Client: Which surface does this antibody Fv cover on its target, a bacterial DUF4242 domain-containing protein?

Target: MHRYMVVRTFPAGALAGLDAAGKKAVNKCNSTHNVKWVYSYANADKTKTFCIYEGPNEQAIRDAAASNKIPVDDIIEIPVVLKPK

Starting design: VH: DVQLQESGPSLVKPSQTLSLTCSVTGDSKTSQLWSWIRKFPGNRLEYMGYVLYSGKAYYNPSLKSRISITRDTSKNQYYLDLNSVTTEDTATYYCANEMQEYWGQGTLVTVSA VL: DIVLTQSPATLSVTPGNSVSLSCRASQSVSFFLHWYQQKSHESPRLLIKFASYLVSGIPSRFSGSGSGTDFTLSINSVETEDFGMYFCQQQLDDLSTFGGGTKLEIK

In silico complex, binder last:
Amino acid sequence: MHRYMVVRTFPAGALAGLDAAGKKAVNKCNSTHNVKWVYSYANADKTKTFCIYEGPNEQAIRDAAASNKIPVDDIIEIPVVLKPK
Amino acid sequence: DVQLQESGPSLVKPSQTLSLTCSVTGDSKTSQLWSWIRKFPGNRLEYMGYVLYSGKAYYNPSLKSRISITRDTSKNQYYLDLNSVTTEDTATYYCANEMQEYWGQGTLVTVSA
Amino acid sequence: DIVLTQSPATLSVTPGNSVSLSCRASQSVSFFLHWYQQKSHESPRLLIKFASYLVSGIPSRFSGSGSGTDFTLSINSVETEDFGMYFCQQQLDDLSTFGGGTKLEIK
Repeated sequence: MHRYMVVRTFPAGALAGLDAAGKKAVNKCNSTHNVKWVYSYANADKTKTFCIYEGPNEQAIRDAAASNKIPVDDIIEIPVVLKPK
Repeated sequence: DVQLQESGPSLVKPSQTLSLTCSVTGDSKTSQLWSWIRKFPGNRLEYMGYVLYSGKAYYNPSLKSRISITRDTSKNQYYLDLNSVTTEDTATYYCANEMQEYWGQGTLVTVSA
Repeated sequence: DIVLTQSPATLSVTPGNSVSLSCRASQSVSFFLHWYQQKSHESPRLLIKFASYLVSGIPSRFSGSGSGTDFTLSINSVETEDFGMYFCQQQLDDLSTFGGGTKLEIK
């Protein structure tokens, strides 16, 4: 299992509609690809997201995003943790 | 511009396999998923399933034992096979890309003896 | 299956007037709701994605709203080229479904 960051762009206002049913569907779909959504950061208007996933390889991350029908701007493997201390 | 075009027979006999090809032209940003959708007489749309760039597929459970969706990425072609057809499979068949921003023109397939 | 119920089935309007089309889901589809126009002998044309995002090239008189189970497509000042069928589609999960459609016709 490797760590990836996925950059996404959404239309303004779209993510305001993300509810428990949406999150459940995303998690279910990700699990069929052996992908786990860990957490996401977003800008203030939620038009840009930076989502952290665990998965076996980059193609699995792409498969999961396509199956969820959500946009992908970029996928970056981020195996290294840099700490301030 | 991306263009999708369905091709295949317009008439198929009951119990045979319906085979269609979706040919994609134009320089698209790499779509990761291609869908097949059909429209029955009376304007009912049915999502049949998809194939991912990786080759993995999803099929509508109502069709799961009869359907196969595959691809040849080197030819930029995406294939639908529907086995054991009946007159109830008569429909206009469309292929579409990942977000259904692009659809083929549709091909009417009639199943009759 | 998630059932999408569109209403009304037929909507008659004089060009220049505004209309709203309803799509209701049998369970929440979050924001994974899209709207299409289909004219006779044409393929569906995507108008709105993610409930409210106007697709590039679609006239600004079209707009969408809603989330969860209740969604609306609005057309401000209907033009003659707007007549035809309108479908909603949900893509919450792998199995996508479509509404039965609303026919927009000239009064």

Consultant: It covers helices and loops around Phe10 to Lys28 and Gln59 to Ile70. Numbering is sequential along each chain; binder residues carry VH or VL, and all others are the target's. Every structure and outcome here is computed, not measured.

Client: What does VL p.Phe31Trp do?

Consultant: VL Phe31 rests against Phe10, Ala14, Leu15, Gly17 and Leu18. The variant is predicted to bind worse. Tryptophan keeps those neighbours, but VH Glu98 leaves Ala66 and VL Asp93 loses its salt bridge to Lys28, so the extra bulk may shift the binder.

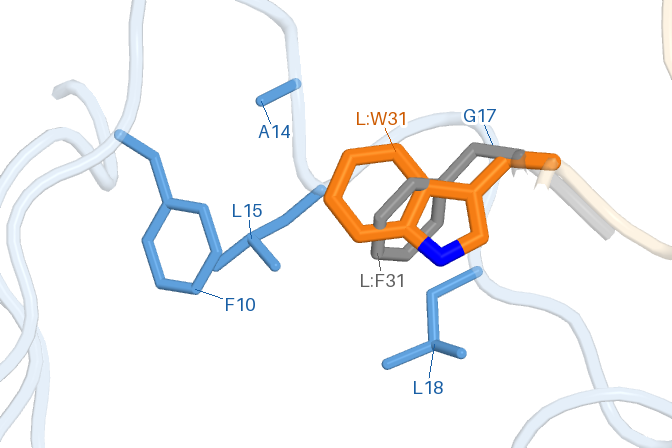
VL p.Phe31Trp, old side chain gray and new orange, with target Phe10, Leu15 and Leu18 in blue. The close-ups each come from a single predicted structure, whose polar contacts are dashed; the discussion ignores those that don't recur across predictions.

Client: And VL p.Ser28Lys?

Consultant: VL Ser28 hydrogen-bonds to Asp19. This substitution is expected to hurt. Despite its complementary charge, lysine only grazes Asp19 and Ala21, and the Lys28 bridge goes too.

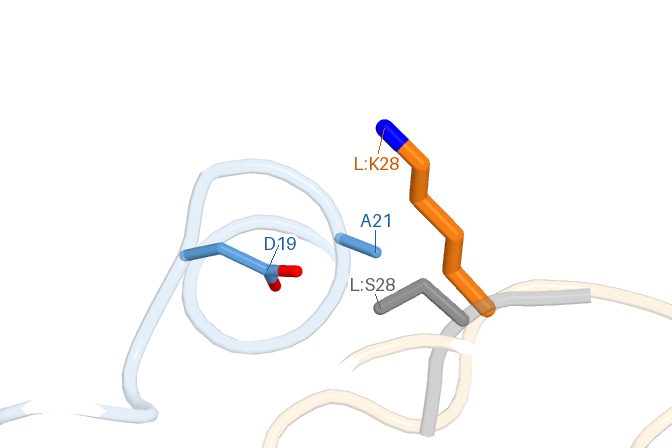
VL p.Ser28Lys beside Asp19 and Ala21.

Client: What about VL p.Phe31Tyr?

Consultant: This adds a hydroxyl to the ring lying against Phe10, Ala14 and their neighbours. Predicted binding is far worse. Tyrosine loses both those contacts, probably because a polar tip suits this hydrophobic patch poorly.

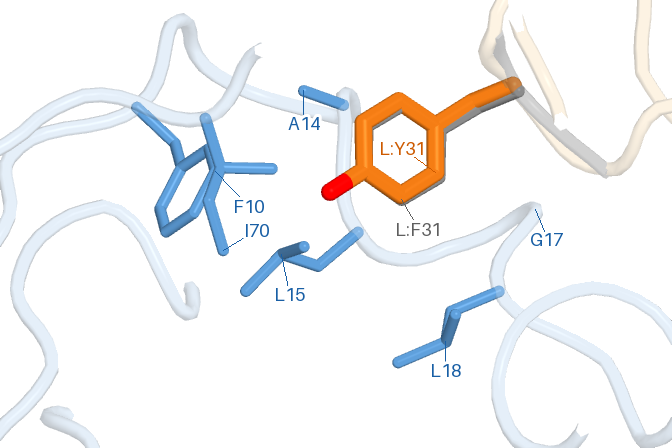
VL p.Phe31Tyr with Phe10, Ala14, Leu15 and Leu18.

Client: How does VH p.Gln32Arg/p.Lys56Asn/p.Gln100Glu with VL p.Asp93Ser fare?

Consultant: VH Gln32 hydrogen-bonds to Gln59, VH Lys56 pairs with Asp63, VL Asp93 pairs with Lys28, and VH Gln100 has no stable partner. The variant is predicted to bind worse. VH Glu100 gains a salt bridge to Lys69, but both old bridges vanish and VH Arg32 approaches the similarly charged Arg62, plausibly a poor electrostatic trade.

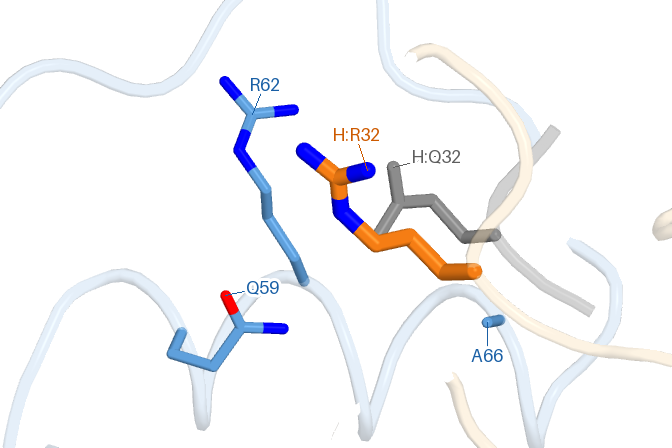
VH p.Gln32Arg near Gln59 and Arg62.

Client: And VH p.Gln32Tyr/p.Tyr50Ser?

Consultant: The original residues hydrogen-bond to Gln59 and Ser67, respectively. The pair is expected to hurt. VH Tyr32 leans on Arg62, while VH Ser50 makes no lasting contact. VH Tyr58 picks up Ser67 and His33, apparently without making up the loss.

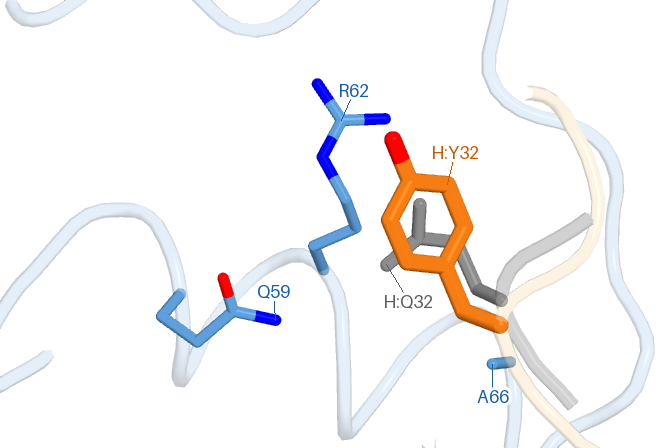
VH p.Gln32Tyr near Gln59, Arg62 and Ala66.

Client: What happens with VL p.Phe32Ile?

Consultant: VL Phe32 touches Ile70. Predicted binding is about the same, so the starting design remains the baseline. Isoleucine loses that contact and the Lys28 bridge disappears, suggesting that neither contributes much.

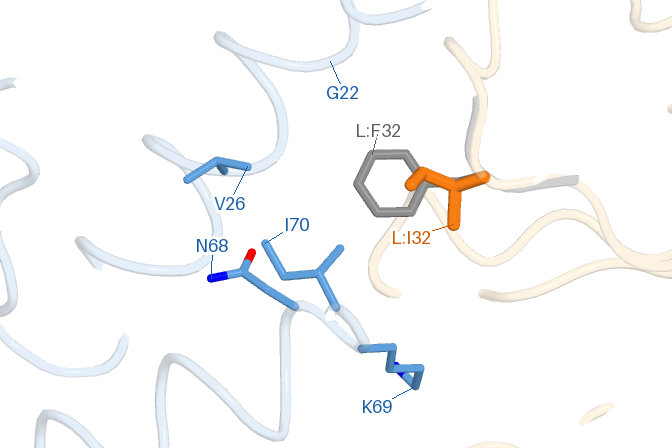
VL p.Phe32Ile with Val26 and Ile70.

Client: And VL p.Phe31Met/p.Ala51Ile?

Consultant: VL Phe31 occupies the patch between Phe10 and Leu18; VL Ala51 has no regular contact. This variant is predicted to bind better and becomes the baseline. Methionine keeps the patch and adds a backbone-to-backbone hydrogen bond with Gly17, which VL Ile51 just brushes. VL Phe50 gains Ala14, though the Lys28 bridge and VH Glu98's contact with Ala66 go. A flexible hydrophobic chain may settle better than a ring, but neither substitution is tested alone.

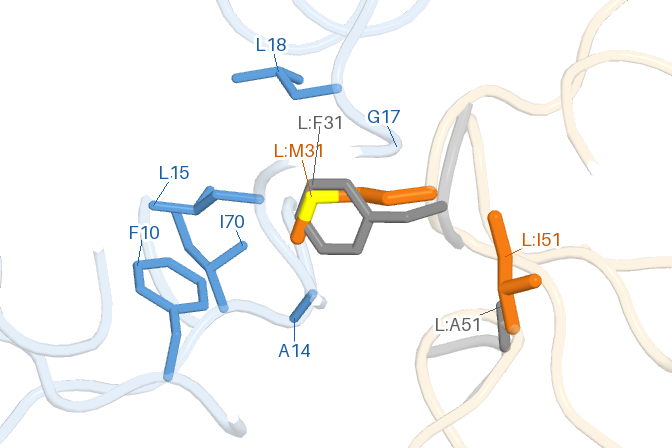
VL p.Phe31Met/p.Ala51Ile with Phe10, Leu15, Gly17 and Leu18.

Client: What about VH p.Leu33Trp with VL p.Leu92Ile?

Consultant: VH Leu33 lies against Ala66 and Lys69, and VL Leu92 against Ala25. Together the substitutions are expected to hurt. Those contacts persist, VL Ile92 adds Ala21, and VH Tyr50 gains Lys69, so the contacts do not explain the decline.

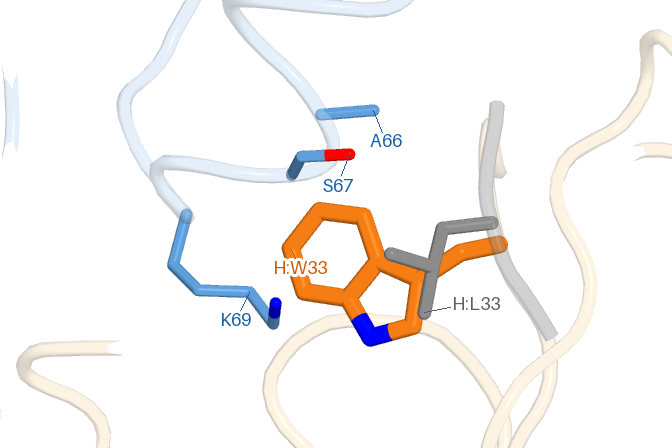
VH p.Leu33Trp beside Ala66, Ser67 and Lys69.

Client: How does VL p.Phe32Trp fare?

Consultant: VL Phe32 still touches only Ile70. The variant is predicted to bind better and is carried forward. Tryptophan reaches Leu18, Gly22 and Val26 as well, and hydrogen-bonds to the backbone of Asn68 and Lys69. Its larger ring likely fills space that phenylalanine and isoleucine leave empty, while supplying an NH donor.

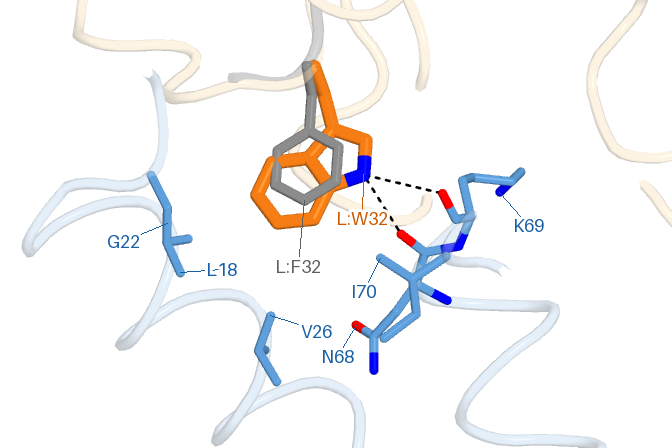
VL p.Phe32Trp among Leu18, Val26, Asn68 and Ile70.

Client: And VH p.Tyr53Arg with VL p.Phe50Tyr/p.Tyr53Ala/p.Leu92Ile?

Consultant: VH Tyr53 has no lasting contact. VL Phe50 touches Pro11 and Ala14, VL Tyr53 touches Pro11, and VL Leu92 touches Ala25. The set is expected to help and becomes the baseline. All those contacts survive, VL Tyr50 adds a hydrogen bond to the Lys69 backbone, and VL Ile92 adds Ala21; VH Arg53 stays unengaged. The new hydroxyl is a plausible contributor, though its share is unknown.

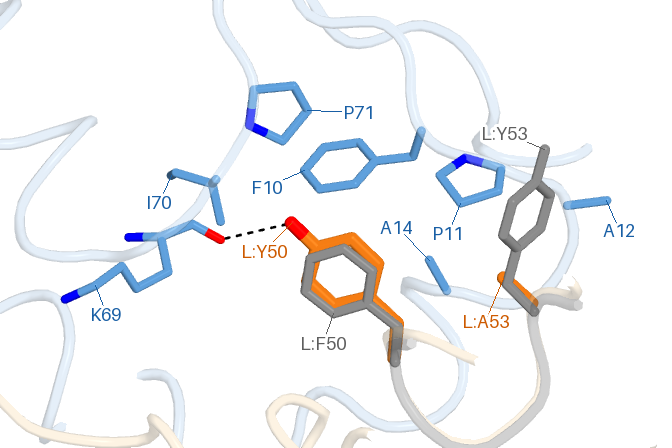
VL p.Phe50Tyr/p.Tyr53Ala with Pro11, Ala14 and Lys69.

Client: What does VL p.Met31Gln/p.Ile92Val do?

Consultant: VL Met31 contacts Phe10, Leu15, Gly17 and Leu18, while VL Ile92 meets Ala21 and Ala25. This variant is predicted to bind far worse. Glutamine loses Phe10 and the Gly17 backbone bond, and valine scarcely reaches the target. Polarity at VL position 31 may again be costly, although the shorter valine could share the blame.

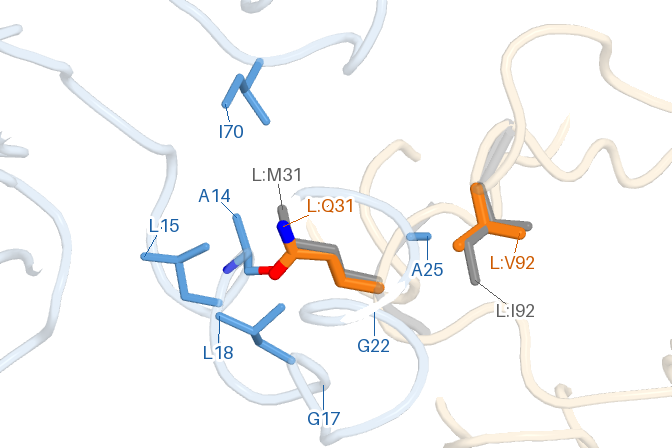
VL p.Met31Gln/p.Ile92Val with Leu15, Gly17, Leu18 and Ala25.

Client: And VL p.Ser28Gly?

Consultant: The serine still bonds to Asp19. Predicted binding hardly changes, and the baseline stays. Glycine gives up that bond and VL Ile92 slips off Ala21, so both contacts seem dispensable. Lysine's earlier penalty therefore probably involves more than the missing bond.

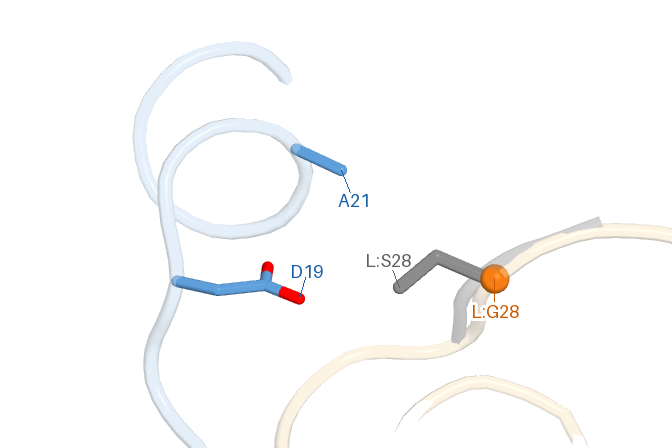
VL p.Ser28Gly beside Asp19 and Ala21.

Client: What if VH p.Glu98Gln accompanies VL p.Ser28Gly?

Consultant: VH Glu98 only skims Ala66 and Lys69, and VL Ser28 holds Asp19. The pair is expected to make little difference and is not kept. Glutamine settles against Ala66 while the Asp19 bond is lost, apparently both minor changes.

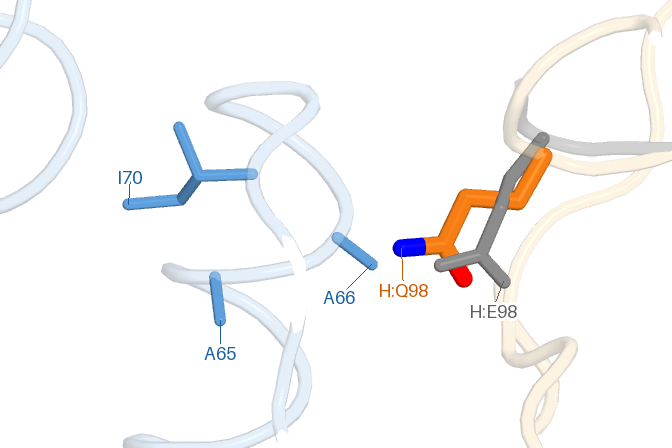
VH p.Glu98Gln near Ala65, Ala66 and Ile70.

Client: How about VH p.Leu33Tyr with VL p.Ser30Asn?

Consultant: VH Leu33 touches Ala66 and Lys69. VL Ser30 hydrogen-bonds to the backbone of Gly17 and Asp19, and to the Asp19 side chain. The combination is expected to hurt greatly. Tyrosine keeps leucine's partners; asparagine gains Leu18 and Gly22 but loses the Asp19 backbone bond. Bonds from VL Ser28 to Asp19, VH Tyr50 to Ser67 and VH Lys56 to His33 also break, suggesting that one or both larger residues displace the interface.

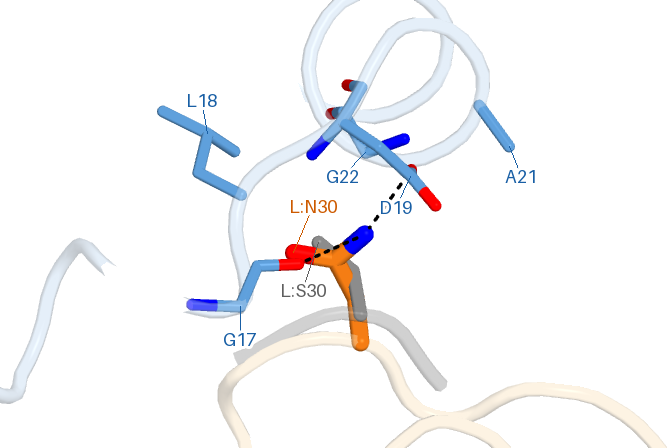
VL p.Ser30Asn with Gly17, Leu18 and Asp19.

Client: And VL p.Tyr50Arg/p.Ser52Ile?

Consultant: VL Tyr50 covers Pro11 and Ala14 and bonds to the Lys69 backbone; VL Ser52 grazes Gly13. Predicted binding is worse. Arginine keeps the bond but moves onto Pro71, and isoleucine meets Gly13 and Ala14. VL Met31 loses Phe10, Leu18 and its Gly17 bond, which may be the real cost.

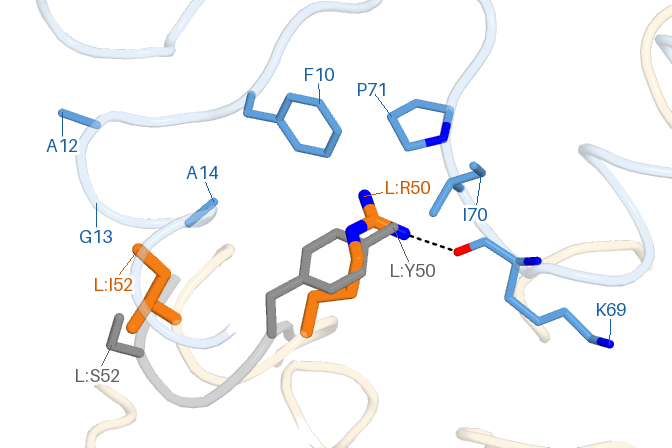
VL p.Tyr50Arg/p.Ser52Ile with Gly13, Ala14, Lys69 and Pro71.

Client: What about VH p.Leu33Val/p.Tyr50Ser/p.Ser54Leu with VL p.Tyr50Phe?

Consultant: VH Leu33 contacts Ala66 and Lys69, while VH Tyr50, VH Ser54 and VL Tyr50 hydrogen-bond to Ser67, Asp63 and the Lys69 backbone, respectively. The variant is predicted to bind worse. Valine loses Lys69 and those bonds disappear, which probably outweighs VH Leu54 resting on Asp63 and VH Tyr58 taking over Ser67.

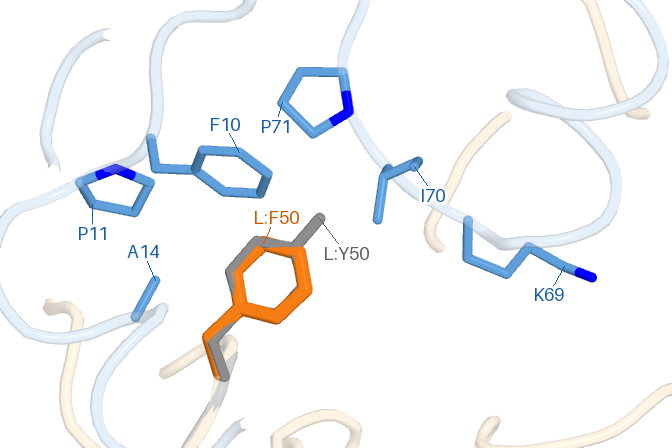
VL p.Tyr50Phe with Pro11, Ala14 and Lys69.

Client: Which design comes out best?

Consultant: The one carrying VH p.Tyr53Arg and VL p.Phe31Met/p.Phe32Trp/p.Phe50Tyr/p.Ala51Ile/p.Tyr53Ala/p.Leu92Ile. It is predicted to bind far better than the start, with a confidently modelled interface.

Its sequence: VH: DVQLQESGPSLVKPSQTLSLTCSVTGDSKTSQLWSWIRKFPGNRLEYMGYVLRSGKAYYNPSLKSRISITRDTSKNQYYLDLNSVTTEDTATYYCANEMQEYWGQGTLVTVSA VL: DIVLTQSPATLSVTPGNSVSLSCRASQSVSMWLHWYQQKSHESPRLLIKYISALVSGIPSRFSGSGSGTDFTLSINSVETEDFGMYFCQQQIDDLSTFGGGTKLEIK

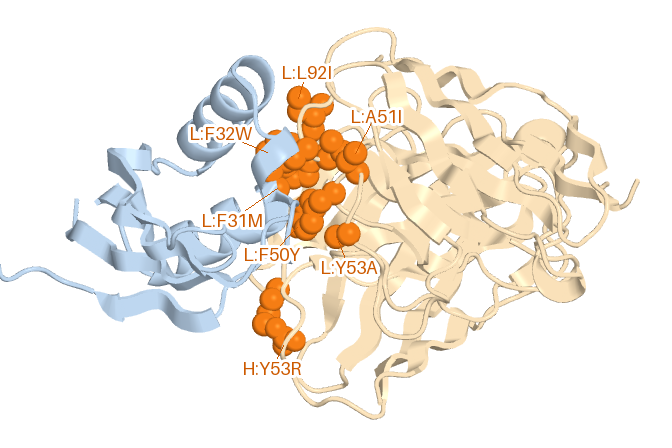
The final complex, target pale blue and binder pale orange, with side chains that differ from the start as orange spheres.

Client: So what does this target want from a binder?

Consultant: The predictions favor hydrophobic packing combined with hydrogen bonds to the target's backbone. The clearest case is VL Trp32, spanning Leu18, Val26 and Ile70. With support only from combined substitutions, they also favor flexible, nonpolar VL Met31 at the Phe10 patch, small VL Ser30 beside Gly17 and Asp19, and VL Tyr50 between Pro11 and Lys69.

Across the interface, the favored design keeps medium-sized VH Leu33 against Ala66 and Lys69, with VH Tyr50, VH Ser54 and VH Lys56 bonding to Ser67, Asp63 and His33. The VL Ser28 bond and the Lys28 salt bridge appear optional.

The predictions disfavor tyrosine or tryptophan at VL position 31 and lysine at VL position 28. Less certainly, they argue against glutamine at VL position 31, large aromatics at VH position 33, and positive charge beside Arg62.